Substitutions in a nanobody against a sigma factor

The target is a Sigma-70 family RNA polymerase sigma factor from Actinoplanes italicus, possibly a single domain of it.

Target sequence: MPDVRVDSVDGPVTQRAAMLSALSALTSRQRAVIVLRFFCDLSVEQAAVELNCTAGTVKSQTSKALQAMRTAMTGEEAEVHRG

Starting nanobody, numbered sequentially along the chain: QVQLQESGGGLVAAGGSLRLSCAASGNIYFITVTGWYRQAPGKERELVASIRRSGRTDYADSVKGRFTISRDNAKNTVYLAMASLKPEDTAVYYCAARDLWNGGKGLYRPRDVSYWGQGTQVTVSS

Computed backbone of the complex, before any changes:
């Protein structure tokens, strides 16, 4: 019974690899922001405290991180899905 | 690309119970919030309940205490357990999900939704 982060059902390996690849495109700060904001559900302000930076920095790093992840995903999906 | 498949709808007497299921497939690792909307005849879609990746849940006031949303990560399935059903709960229930690329963390408005399921009818008879 494989999964998910290792605990998803059938067919998760390609999805997990795509997520890991997208995260690898990020700087350390960008990765931390994504994890804190979206996986740990911290607010912008809470993430700023954790990272010892301003809320503005958290917002800008989030935007940059999402753009970088989207670019990495689009390239990989196009190659994999012919599309 | 994410597909959401609902099941569990049907006809039930007032006071009864149903459990809806939403199985997700595709690029699900990027989903940050999953939930249920409903649309009664002649009305707009409204949020019923949502659950975030963190486990945080939110409920519409009209269903608090009667409905419970939960997630089984092993099956990539989100459930809506509905109890003490009333005729006014009659609606098409839609699974809804928000991905990371849609920017926020809530599911409070239909425009927050990245992916919709096909809908499942719930009919509560008096």
């Amino acid at each position: 019974m494989p999964d998910v982060r290792v605990d998803s059902v059938d067919g998760p390996v390609t999805q997990r690899a795509a997520m890991l690849s997208a995260l690898s495109a990020l700087t350390s700060r960008q990765r931390a922001v994504i994890v804190l904001r979206f996986f740990c559900d911290l607010s912008v302000e809470q993430a700023a405290v954790e990272l010892n930076c301003t809320a503005g920095t958290v917002k800008s790093q989030t935007s940059k991180a999402l753009q970088a992840m989207r670019t990495a995903m689009t390239g990989e999906e196009a190659e994999v899905h012919r599309g | 690309q994410v597909q959401l498949q609902e099941s569990g709808g049907g006809l039930v007497a007032a006071g009864g119970s149903l459990r809806l299921s939403c199985a997700a497939s595709g690029n699900i690792y990027f989903i940050t919030v999953t939930g249920w909307y409903r649309q009664a005849p002649g009305k707009e879609r409204e949020l019923v309940a949502s659950i975030r990746r963190s486990g945080r849940t939110d409920y519409a006031d009209s269903v608090k205490g009667r409905f419970t949303i939960s997630r089984d990560n092993a099956k990539n399935t989100v459930y809506l357990a509905m109890a003490s059903l009333k005729p006014e709960d009659t609606a098409v229930y839609y699974c809804a999900a928000r991905d990371l690329w849609n920017g926020g963390k809530g599911l409070y408005r239909p425009r927050d939704v990245s992916y919709w399921g096909q809908g499942t009818q719930v009919t509560v008879s008096s």

All structures and binding outcomes here are computed predictions, with no measurements behind them.

1. Tyr29Trp enlarges a binder CDR1 residue that rests on the target's Met19. Set against the starting design, the variant is predicted to be an equivalent binder. Tryptophan also reaches target Leu23 and Phe39, while binder Lys105 stops packing against target Arg37. The wider contact brings no evident benefit, and the start remains the working design.

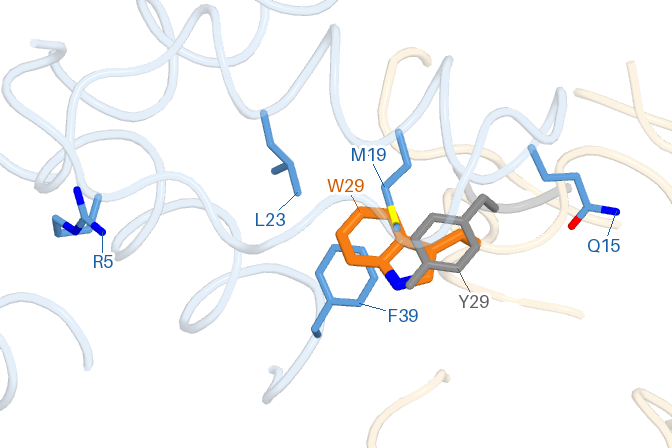
Tyr29Trp near target Met19, Leu23 and Phe39, with the old side chain gray, the new one orange and target residues blue. Here and below, any dashes link polar atoms that lie close in one sampled model; only those that persist from model to model count as bonds in the text.

2. Gly104Asp adds an acid in CDR3, where glycine only grazes target Phe38. With this substitution, engagement will likely be preserved. Aspartate packs against Phe38 and forms a salt bridge with target Arg37, but binder Lys105 withdraws from both. The gains and losses may cancel, and the substitution is not kept.

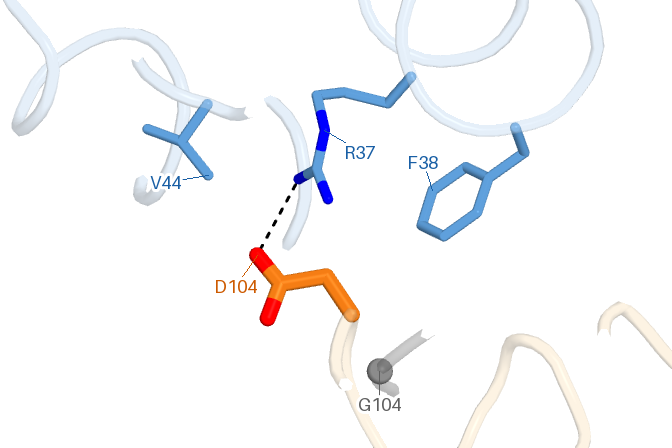
Gly104Asp with target Arg37, Phe38 and Val44.

3. Phe30Ile + Arg52Thr changes a ring lying on target Met19 and Met73, and a CDR2 arginine salt-bridged to target Asp41. The modelled grip tightens. Ile30 only brushes the methionines, Thr52 packs against Asp41 and hydrogen-bonds to it, and binder Arg56 takes over the salt bridge. Asp41 thus gains a partner, which may explain the result, though neither substitution is tested alone. This becomes the working design.

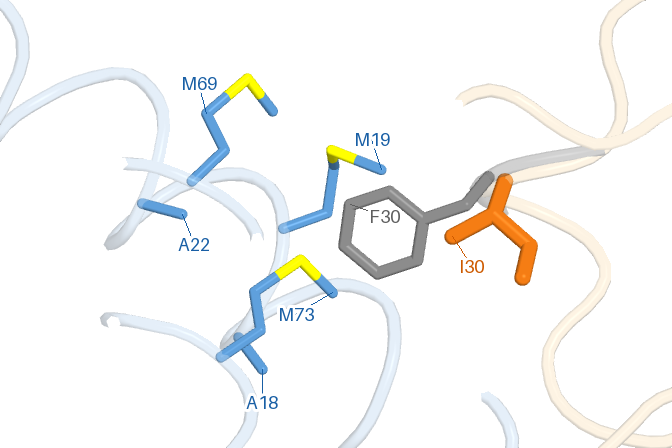
Phe30Ile with target Met19, Met69 and Met73.

4. Ser54Phe + Asp99Glu + Trp101Phe alters a serine hydrogen-bonded to target Asp41, an aspartate without steady target contact, and a tryptophan lying across target Leu66, Met69, Arg70 and Met73. Predicted binding is reduced. No reliable pose emerges, so new contacts cannot be read. Losing the serine hydroxyl or shrinking the ring could each contribute, and the working design stands.

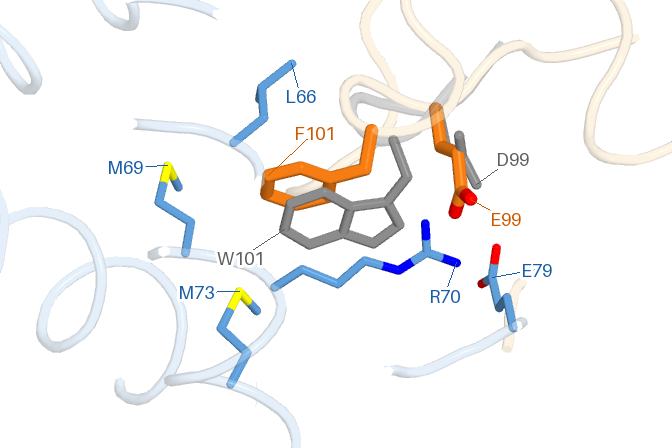
Trp101Phe and Asp99Glu, laid onto the earlier design's pose, with target Leu66, Met69, Arg70 and Met73.

5. Gly26Met + Ser54Gly + Trp101Thr replaces a glycine grazing target Gln15, along with the same serine and tryptophan. The variant is expected to associate far less readily than the working design. Again the model cannot place it with confidence. Threonine is probably too small to cover the tryptophan's largely nonpolar patch, but the other substitutions may share the cost. None is kept.

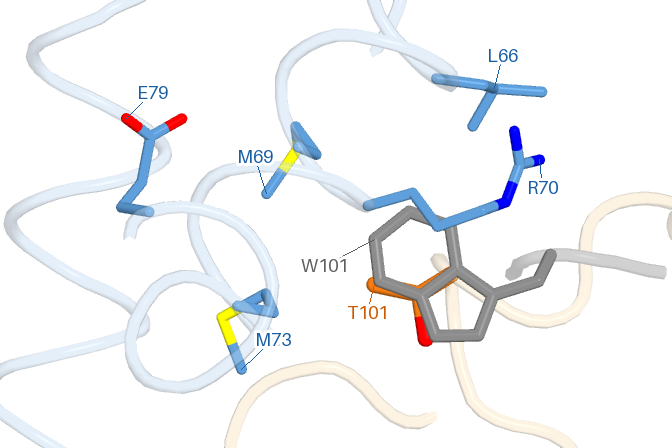
Trp101Thr with target Leu66, Met69, Arg70 and Met73.

6. Thr52Asp + Trp101Asn changes the threonine bonded to target Asp41 and the tryptophan on the Leu66 to Met73 patch. The computed binding call is a large loss. With no dependable pose, only general chemistry guides us: aspartate could repel Asp41, and a small polar amide suits leucine and methionine poorly. Both are discarded.

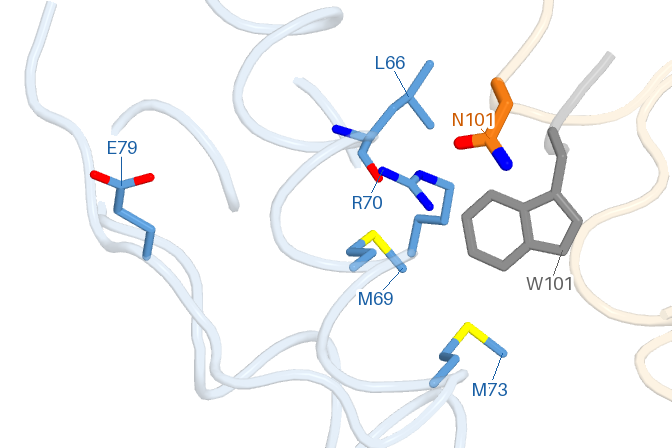
Trp101Asn with target Leu66, Met69, Arg70 and Met73.

7. Gly26Ser + Tyr29Leu alters the glycine near target Gln15 and the tyrosine, which in the working design rests on target Gln15, Arg16 and Met19. The variant is predicted to be a weaker binder. Ser26 makes no steady contact, and Leu29 retains only Arg16. A broad ring may cover this helix better, although the serine's effect is not separated. The pair is dropped.

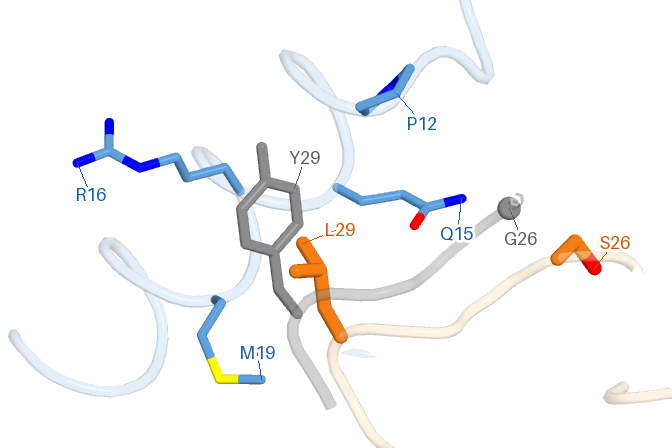
Tyr29Leu and Gly26Ser with target Pro12, Gln15, Arg16 and Met19.

8. Lys105Thr shortens a well-connected CDR3 residue. The lysine packs on target Arg37, Phe38 and Asp41, salt-bridges Asp41 and hydrogen-bonds to the backbone of Asp41 and Leu42, but its charge lies close to Arg37. If the binder takes on threonine, engagement will likely be enhanced. Threonine keeps the Phe38 packing, while binder Ser54 stops packing on Asp41. Relief of repulsion, or a smaller cost of confining a long charged side chain, may outweigh the lost bonds. This becomes the working design.

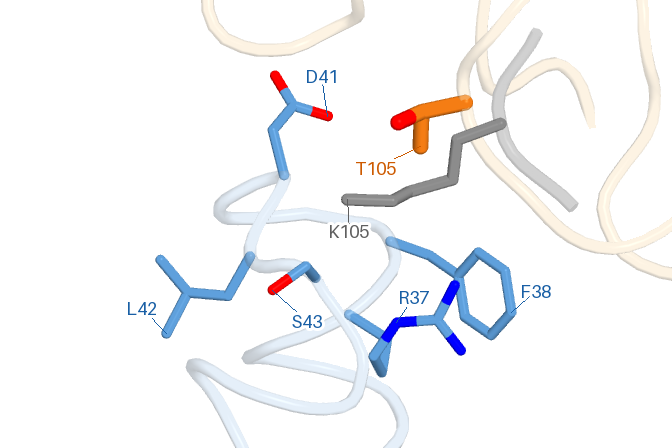
Lys105Thr with target Arg37, Phe38, Asp41 and Leu42.

9. Trp101Leu changes only the tryptophan spanning target Leu66, Met69, Arg70 and Met73. The predicted grip loosens. Leucine packs on Met69 and Arg70, with a backbone hydrogen bond to Arg70, but misses Leu66 and Met73. Binder Leu100 picks up target Ile34, and binder Thr32 leaves target Phe38. Hydrophobicity alone seems insufficient without the breadth of the indole ring, so tryptophan stays.

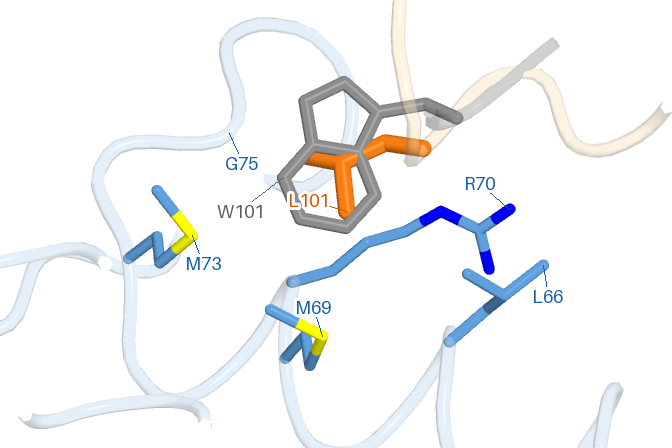
Trp101Leu with target Leu66, Met69, Arg70 and Met73.

10. Tyr29Trp returns, with the tyrosine now touching target Pro12, Gln15, Arg16 and Met19. Predicted binding is about unchanged. Tryptophan keeps all of these except Pro12, suggesting that either ring serves here. The working design stays as it is.

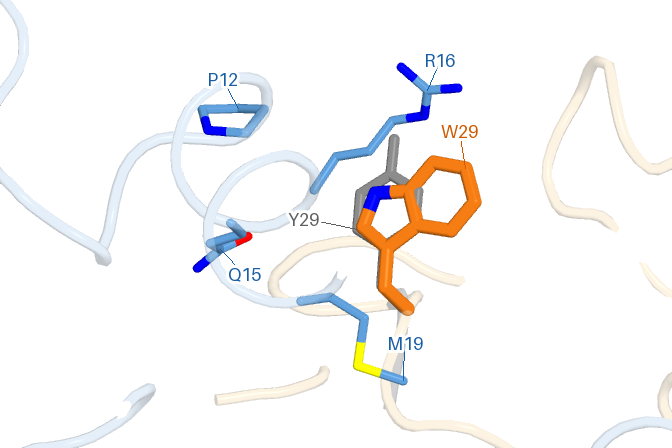
Tyr29Trp with target Pro12, Gln15, Arg16 and Met19.

11. Tyr29Trp + Thr32Met + Val33Thr changes that tyrosine, a threonine resting on target Phe38, and a valine without steady target contact. The variant is expected to associate more readily. Trp29 packs on target Gln15 and Arg16 and hydrogen-bonds to the Pro12 backbone. Met32 reaches both Phe38 and Phe39, while Thr33 makes no steady contact. Since Tyr29Trp alone is neutral, flexible methionine fitting against two rings is a plausible explanation, though Thr33 or the combination could matter. All three enter the working design.

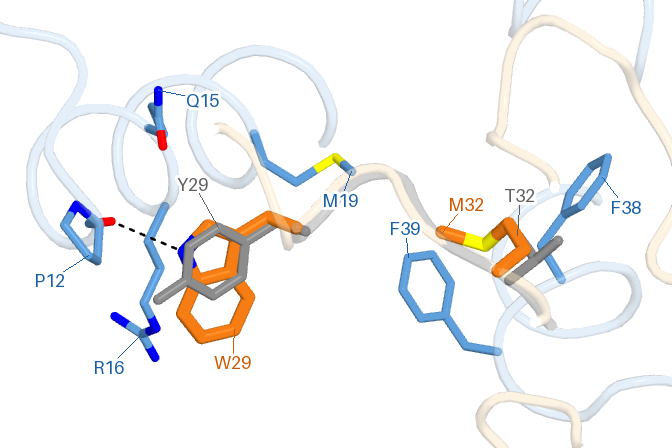
Tyr29Trp and Thr32Met with target Pro12, Gln15, Arg16, Phe38 and Phe39.

12. Gly26Asp + Ile30Val alters two residues that only brush the target, at Gln15 and at Met19 and Met73 respectively. The computed binding call is a loss. The new residues touch just as lightly, but binder Asn27 stops packing on Gln15. Replacing flexible glycine may disturb the loop, though the contacts say little about which substitution matters. Neither is kept.

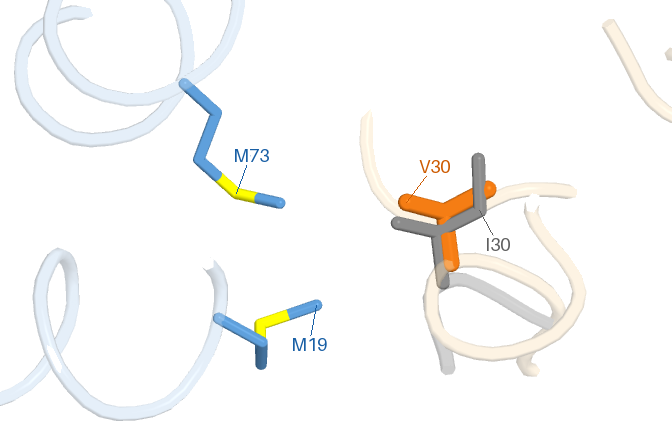
Ile30Val with target Met19 and Met73.

13. Trp101Leu + Gly104Ala + Pro110Glu changes the tryptophan on its four target residues, a glycine grazing target Arg37 and Phe38, and a proline without steady target contact. The variant is predicted to be a far weaker binder. Leu101 again misses Leu66 and Met73, Ala104 merely brushes Phe38, and Glu110 makes no steady contact. New packing by binder Ile30 and Leu100 apparently cannot compensate. The contacts do not explain the size of the loss, and the design is set aside.

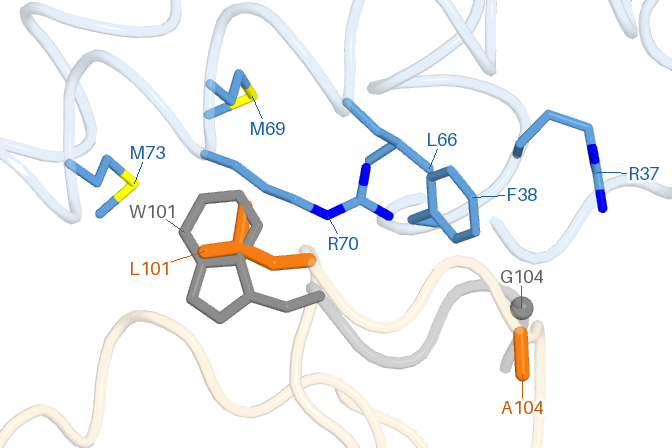
Trp101Leu and Gly104Ala with target Arg37, Phe38, Leu66, Met69, Arg70 and Met73.

14. Asn27Ile replaces a residue that packs on target Gln15 and makes a backbone hydrogen bond with it. Engagement will likely be preserved. Isoleucine only grazes Gln15 and Met73, and binder Trp29 leaves target Arg16, but binder Gly26, Ile28 and Trp29 gain backbone hydrogen bonds to Gln15. The loop seems to trade one hold for another, and Asn27 stays.

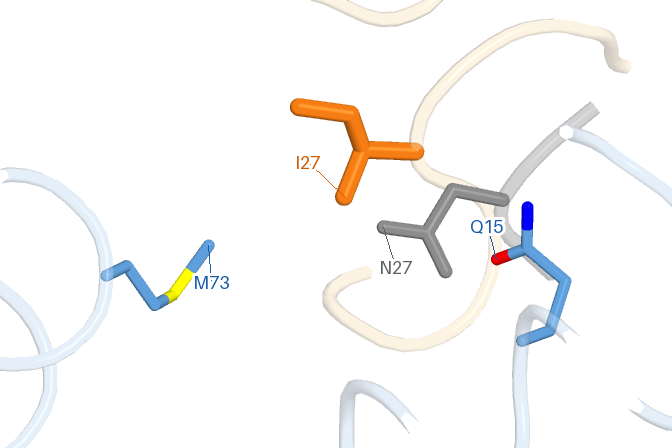
Asn27Ile with target Gln15 and Met73.

15. Trp101Leu + Gly104Ala again changes the tryptophan on the Leu66 to Met73 patch and the glycine near target Arg37 and Phe38. The modelled grip loosens. Leu101 reaches Met69, Arg70 and Met73 but not Leu66, and Ala104 brushes Phe38. The loss resembles that of Trp101Leu alone and is milder than in design 13, which implicates Pro110Glu there, perhaps through loop shape. The pair is not kept.

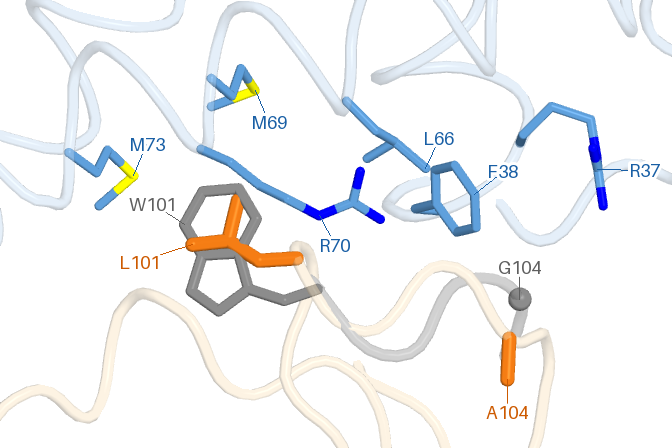
Trp101Leu and Gly104Ala with target Phe38, Leu66, Met69, Arg70 and Met73.

16. Asn27Ile + Trp101Leu + Gly104Ala combines that pair with replacement of the asparagine on target Gln15. Predicted binding is reduced. CDR1 rearranges its bonds to Gln15 as in design 14, while Leu101 holds only target Arg70 and Met73. The smaller side chain at 101 is again the likely cause, and the working design stands.

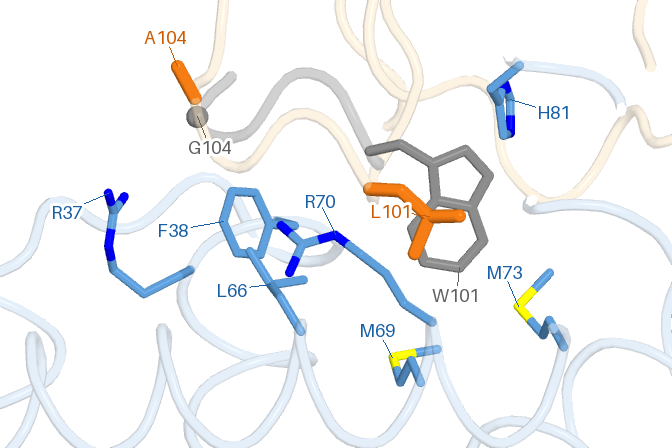
Trp101Leu and Gly104Ala with target Arg37, Phe38, Leu66, Arg70 and Met73.

The best overall is design 11, carrying Tyr29Trp + Phe30Ile + Thr32Met + Val33Thr + Arg52Thr + Lys105Thr. It is predicted to bind far better than the start, with moderate confidence in the modelled interface.

Final sequence: QVQLQESGGGLVAAGGSLRLSCAASGNIWIIMTTGWYRQAPGKERELVASITRSGRTDYADSVKGRFTISRDNAKNTVYLAMASLKPEDTAVYYCAARDLWNGGTGLYRPRDVSYWGQGTQVTVSS

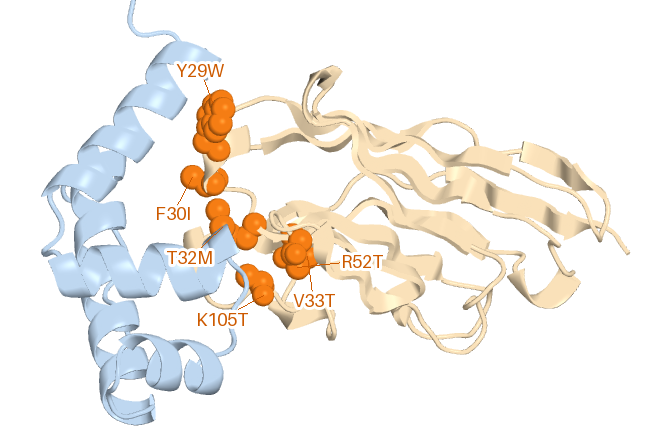
The final complex, with the target pale blue, the binder pale orange and side chains that differ from the start as orange spheres.

The predictions favor broad nonpolar cover of the target's helices. Binder Trp101 spans Leu66, Met69, Arg70 and Met73, with Leu100 alongside on Met19, Phe38, Leu66 and Met69. Position 29 suits tyrosine or tryptophan against Gln15 and Arg16, and Met32 and Arg53 cover the Phe38 and Phe39 pair between them. The target's loop residue Asp41 suits hydrogen bonds from binder Thr52 and Thr105, plus a salt bridge from Arg56.

Above all, the predictions argue against shrinking Trp101, and they favor short, neutral threonine over lysine at 105, beside target Arg37. On evidence from combined substitutions only, they also discourage an acid at 52 and the replacement of Gly26, Ser54 or Pro110.